Side-chain swaps in a nanobody against an Anaerolineae coiled-coil protein

The starting design was a 124-residue nanobody that sat against the helices of a coiled coil domain-containing protein from Anaerolineae, possibly a single domain of it. Its structures, and every effect on binding described here, were predicted by computer rather than measured.

Target: MLNLNKQTIEAYQQKMRAQIKEMKAGMQMLEARAENTGADMRIQYQKNMNDWKSRIEEIEAKLNKLSGSSEDAWNDIRSGIDNTMNELQTSIQKAIDQLKN

Starting design: QVQLVESGGGLVQTGDSLRLSCAASGRTFSDYAMGWFRQAPGKERELVAAISASGVFTYYADFAKGRFTISRDNAKNMLYLRMSSLKPEDTAVYYCAALRKFFGEGSEEFAVYWGQGTQVTVSS

Computed backbone of the complex, before any changes:
Amino acid sequence: MLNLNKQTIEAYQQKMRAQIKEMKAGMQMLEARAENTGADMRIQYQKNMNDWKSRIEEIEAKLNKLSGSSEDAWNDIRSGIDNTMNELQTSIQKAIDQLKN
Amino acid sequence: QVQLVESGGGLVQTGDSLRLSCAASGRTFSDYAMGWFRQAPGKERELVAAISASGVFTYYADFAKGRFTISRDNAKNMLYLRMSSLKPEDTAVYYCAALRKFFGEGSEEFAVYWGQGTQVTVSS
């Protein structure tokens, strides 16, 4: 039962911000591990980090737009956030898994 | 203090599925990463799977990959482990644990609260 109201928007924002915080923590761990890799791998991780940071900024901007959104705009913005979050989660998780070797 | 209570264990047959639940009380569940551990008779307790506090990252021991799924519902303070394609070697007491951090060495070393355990027995 998804009704557009202030409480629903705030709960979603809080959930997404908590996920962003964990993604940033995973990125910090990867950055620290990259110092122990070869130059080519460090360059690749830095490119990934820059892309991930840019996408997080996009999500944060979209989260701020949710307040005051119409029901149609809310659903579109939320769907875009969810899609980008899923892509980020997958990409960062894959990088974390590769470092366990 | 945080109390953790596992449920959902039991006797099943090879190939069956089973879902374990862990209910948390007393503290904010969403502040902790969580893990499932298991201990078979005569063996050391071992990590099965772990999940970050918000649920975005997971880890699985090699024996669990492709068969087990860890998940959590922070609104209900619940942790789950869905186990499929169960084998006799999965027979163990399963414990949930609250972890101080997800990205770290020795997941058991970082456990701060433990449940009492629930028995899973898989017969041939």

Residues are numbered sequentially along each chain, not by an antibody scheme. In CDR2 of the binder, S52, the A53 backbone and S54 hydrogen-bonded to target E22, while the backbones of V56 and T58 bonded to target Q89 and Q93. Binder F57 lay against target M23, I92, Q93 and I96, and Y59 against target K100. From CDR3, F103 covered target A25, G26, M29 and I96. Each candidate was made from, and compared with, the best design so far, called the baseline.

(1) The swap S52N, set against the baseline, gave far worse predicted binding. The CDR2 serine had hydrogen-bonded to target E22, whereas the asparagine candidate could not be placed reliably. Asparagine can also donate hydrogen bonds, so its greater length or different geometry may have been the obstacle.

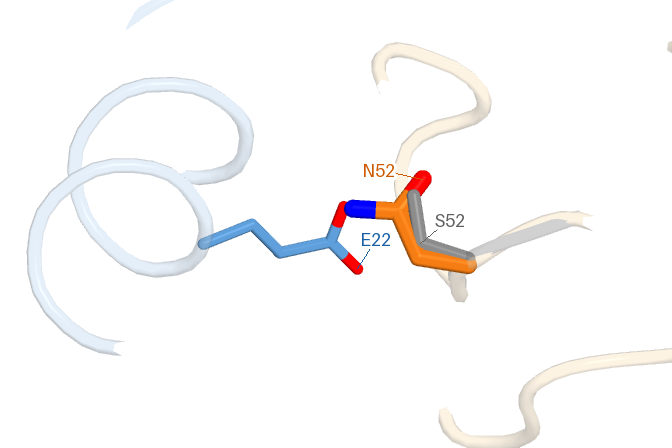
S52N laid onto the baseline pose near target E22, with the old side chain in gray, the new one in orange and target residues in blue. Dashes in these pictures mark polar contacts in a single prediction; a bond that most other predictions lack is treated as absent in the text.

(2) As for A53W, this candidate was predicted to bind far more loosely. The alanine had bonded to target E22 through its backbone, and with tryptophan no dependable pose emerged. The large, rigid ring may have disturbed the loop's approach to the helix.

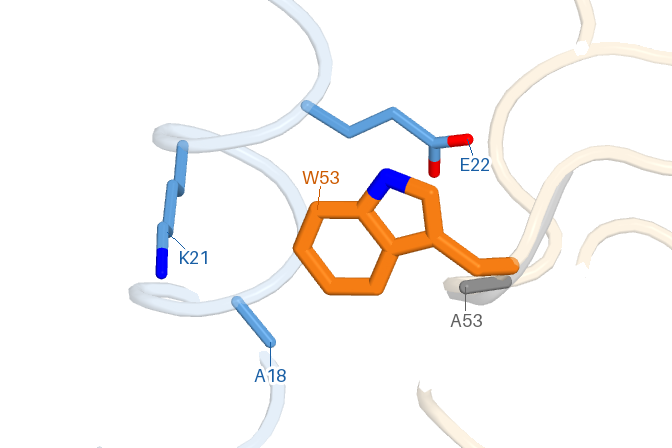
A53W beside target A18, K21 and E22.

(3) What S52K and G55L together did to predicted binding was to reduce it greatly. The serine had bonded to target E22 and the glycine had only grazed target E22 and Q89; the new arrangement was uncertain. Lysine might have paired with the glutamate, but both swaps added bulk to a close-lying turn, and either could have been responsible.

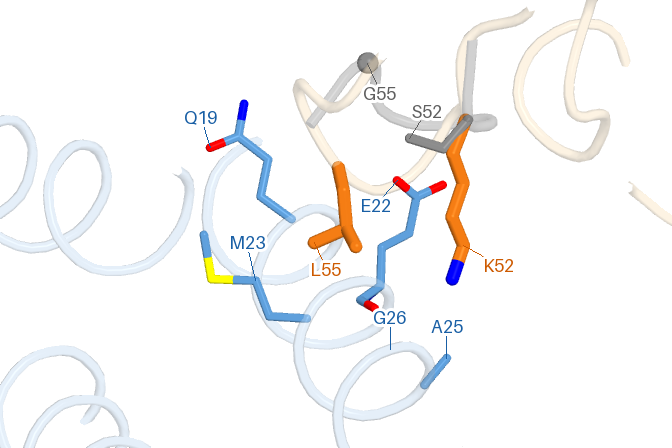
S52K and G55L laid onto the baseline pose near target Q19, E22 and M23.

(4) If S52N and F57R were both made, the binder was expected to bind far worse. No credible pose was found. S52N had already been costly alone, so the share due to arginine is unknown, although a charge would seem ill suited to the largely nonpolar target patch of M23, I92 and I96.

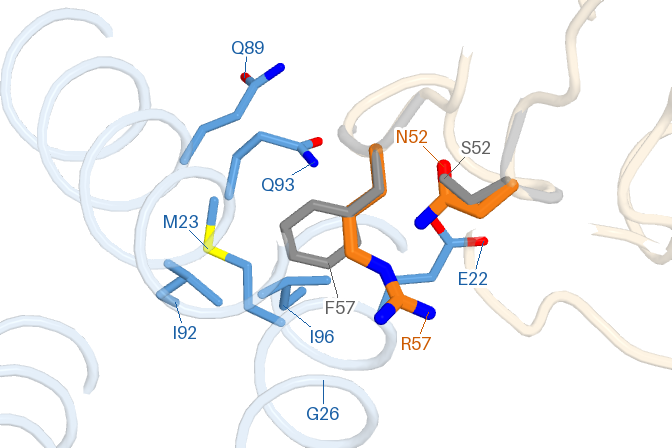
S52N and F57R laid onto the baseline pose near target E22, M23, I92 and I96.

(5) Introduced into CDR3, R100K and G104A were a roughly neutral change for predicted binding. Neither position touched the target consistently before or after, which probably explains why these mild swaps mattered little. The baseline was retained.

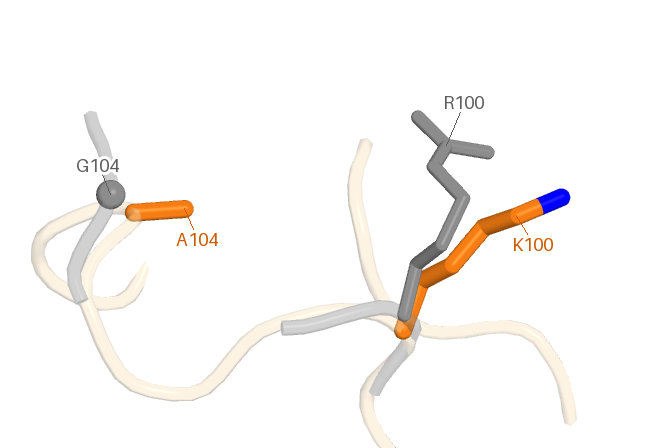
R100K and G104A, with no target residue near enough to be drawn.

(6) Relative to the baseline, F57V came out far worse in predicted binding. The phenyl ring had spanned target M23, I92, Q93 and I96, and the valine candidate lacked a trustworthy pose. Valine is hydrophobic too, but was presumably too short to bridge these residues.

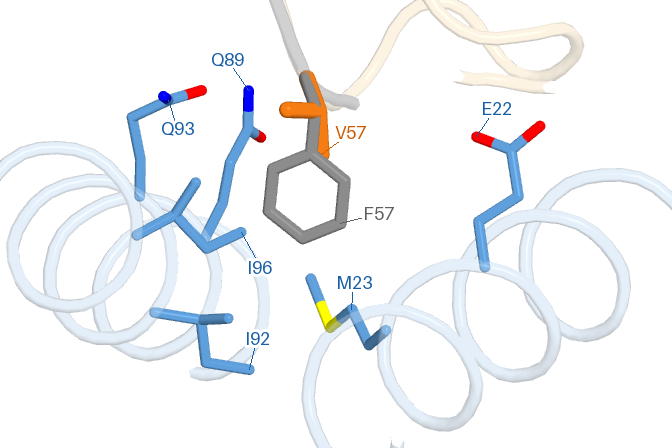
F57V laid onto the baseline pose near target M23, I92, Q93 and I96.

(7) With F57N and T58F, the binder was modelled as holding the target far more loosely. Neither the ring's packing nor the backbone bond from T58 to target Q93 could be traced, since the pose was uncertain. A small polar residue at 57 was the likely cause, although T58F was never tested alone.

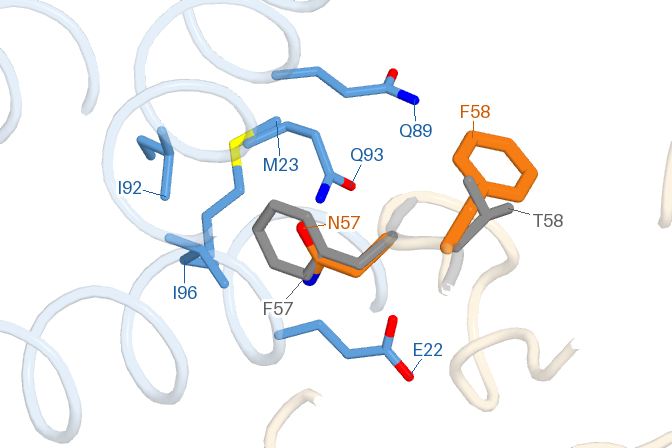
F57N and T58F laid onto the baseline pose near target M23, I92, Q93 and I96.

(8) The effect of V56M on predicted binding was to improve it. Like valine, methionine rested on target Q19 and Q89 and bonded to Q89 through its backbone, but it exchanged contact with target E22 for M23. Binder F57 gained packing on target Q89, while S54 lost its packing on target Q19. The longer, flexible side chain probably helped by reaching a nonpolar partner. This candidate became the baseline.

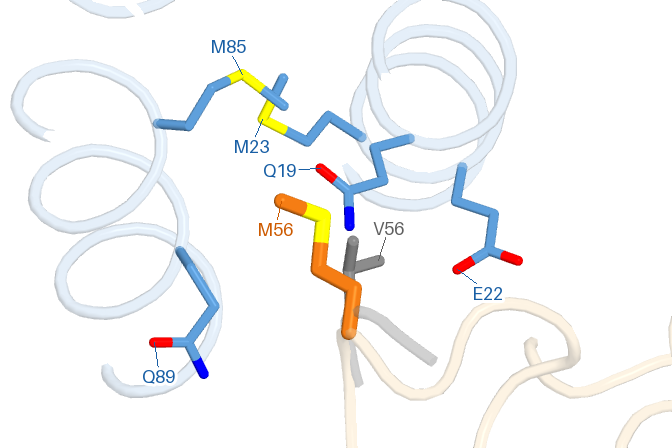
V56M among target Q19, E22, M23, M85 and Q89.

(9) If F57T was made, much poorer binding was predicted. In the new baseline the ring lay against target E22, M23, Q89, I92, Q93 and I96, whereas threonine yielded no reliable placement. Short and partly polar, it probably left this surface uncovered.

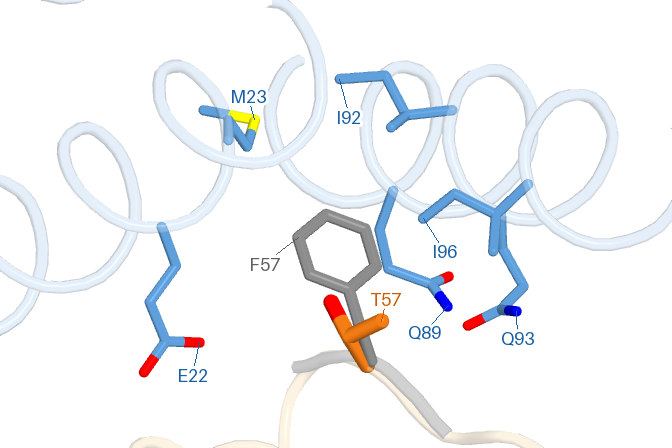
F57T laid onto the baseline pose near target M23, Q89, I92 and I96.

(10) Introduced at the same position, F57Y was a severe setback for predicted binding. Tyrosine touched the same target residues, and new hydrogen bonds even joined binder Y59 to target N101 and binder K65 to the backbone of target L99. The contacts therefore did not explain the loss. One possibility is that the added hydroxyl was poorly accommodated in nonpolar surroundings.

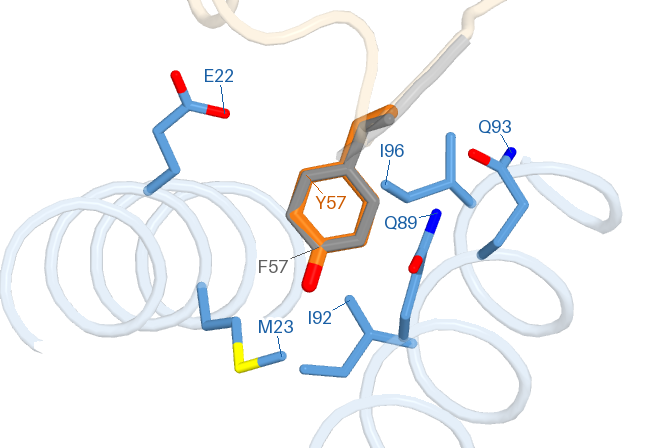
F57Y among target M23, Q89, I92 and I96.

(11) Against the baseline, F57H gave far weaker predicted binding. The packing seen with phenylalanine gave way to an uncertain pose. Histidine is aromatic but smaller and more polar, which suggests that a ring alone was not enough.

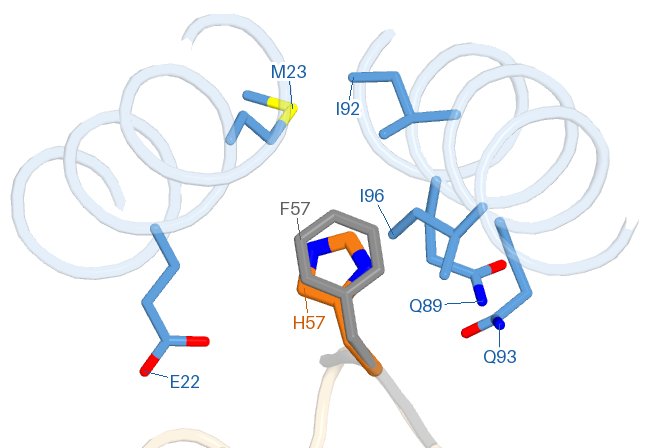
F57H laid onto the baseline pose near target M23, Q89, I92 and I96.

(12) As for F57W, the binder was expected to hold the target more loosely. Tryptophan kept the same partners, but the pose shifted. Binder M56 gained packing on target E22 while losing its backbone bond to target Q89; Y59 settled on target I96 and L99, and F103 left target A25. The larger ring seemed to fit only by displacing its neighbours.

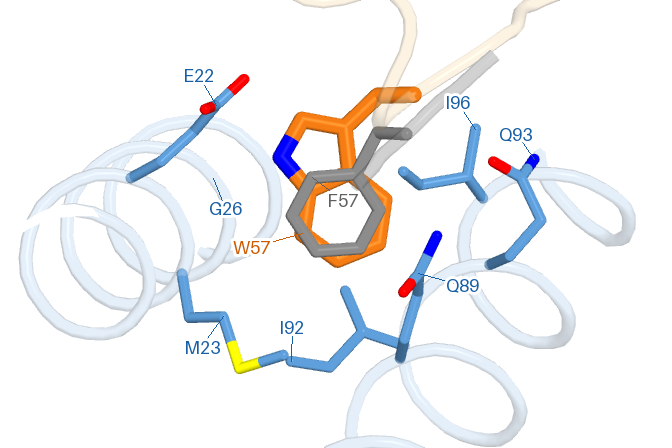
F57W among target M23, G26, I92 and I96.

(13) What S54A with F57V did to predicted binding was to reduce it sharply. Alanine removed a hydroxyl that had bonded to target E22, valine removed the ring, and no convincing pose remained. F57V alone had been similarly costly earlier, so little could be concluded about S54A.

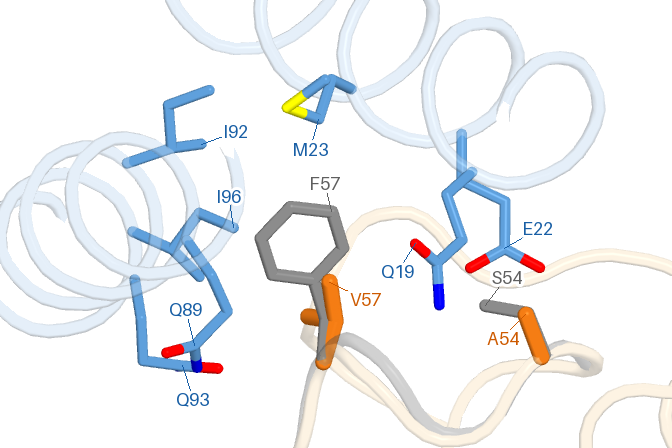
S54A and F57V laid onto the baseline pose near target E22, M23, I92 and I96.

(14) If G104P was made in CDR3, the binder was predicted to bind better. Glycine had only brushed target R33; proline lightly touched both target M29 and R33, and binder Y59 gained a hydrogen bond to target N101. Such modest changes hardly explained the gain, but proline may have stiffened the loop beside F103. The swap joined V56M in the baseline.

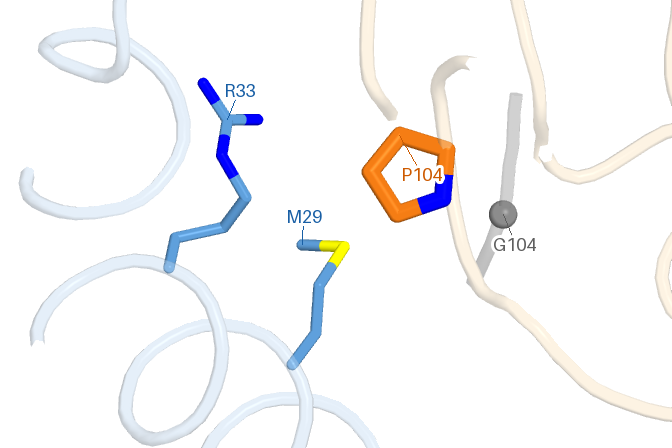
G104P beside target M29 and R33.

(15) Introduced together, S54T and E105D left predicted binding about the same. Threonine preserved the hydrogen bonds to target E22 and added packing on target A18 and Q19, while the shorter aspartate lost the salt bridge that E105 had made with target R33. The effects may have cancelled, or both may have been small. Neither swap was kept.

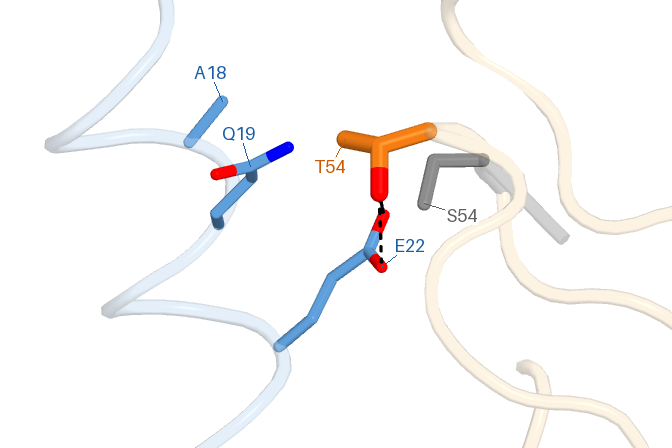
S54T beside target A18, Q19 and E22.

(16) Compared with the baseline, A53E with G106L gave better predicted binding. Position 53 lost its backbone bond to target E22 and brought a like charge close to it, while position 106, in CDR3, made no lasting contact before or after. Binder P104 gained a backbone hydrogen bond to target R33, but the E105 salt bridge to that residue and the Y59 bond to target N101 disappeared. These contacts offered no clear explanation, and neither swap could be credited separately. Both were kept.

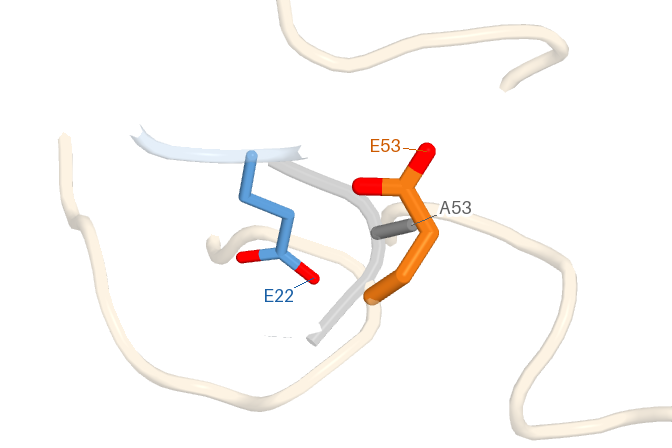
A53E beside target E22.

That candidate was the best overall. It carried A53E, V56M, G104P and G106L, had a confidently modelled interface, and was predicted to bind far better than the starting design.

Final design: QVQLVESGGGLVQTGDSLRLSCAASGRTFSDYAMGWFRQAPGKERELVAAISESGMFTYYADFAKGRFTISRDNAKNMLYLRMSSLKPEDTAVYYCAALRKFFPELSEEFAVYWGQGTQVTVSS

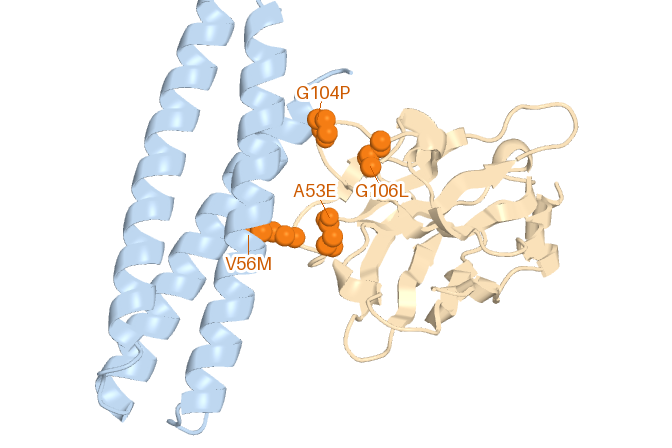
The final complex, with the target in pale blue, the binder in pale orange and side chains that differ from the start as orange spheres.

For this target, the predictions favored an interface carried by CDR2 and supported by CDR3. Binder position 57 wanted phenylalanine against target M23, I92 and I96; smaller, more polar and larger replacements all fared worse. Target E22 was best met by small hydroxyl side chains, with serine at binder position 52 and serine or perhaps threonine at 54. Methionine at 56 reached target M23, while the backbones at 56 and 58 held target Q89 and Q93. In CDR3, the untested F103 covered the surface around target G26 and M29, and proline was preferred to glycine at 104. Glutamate at 53 and leucine at 106 were supported only as a pair. The predictions argued against lengthening the side chain at 52, placing tryptophan at 53 or altering F57, even where a swap added hydrogen bonds elsewhere.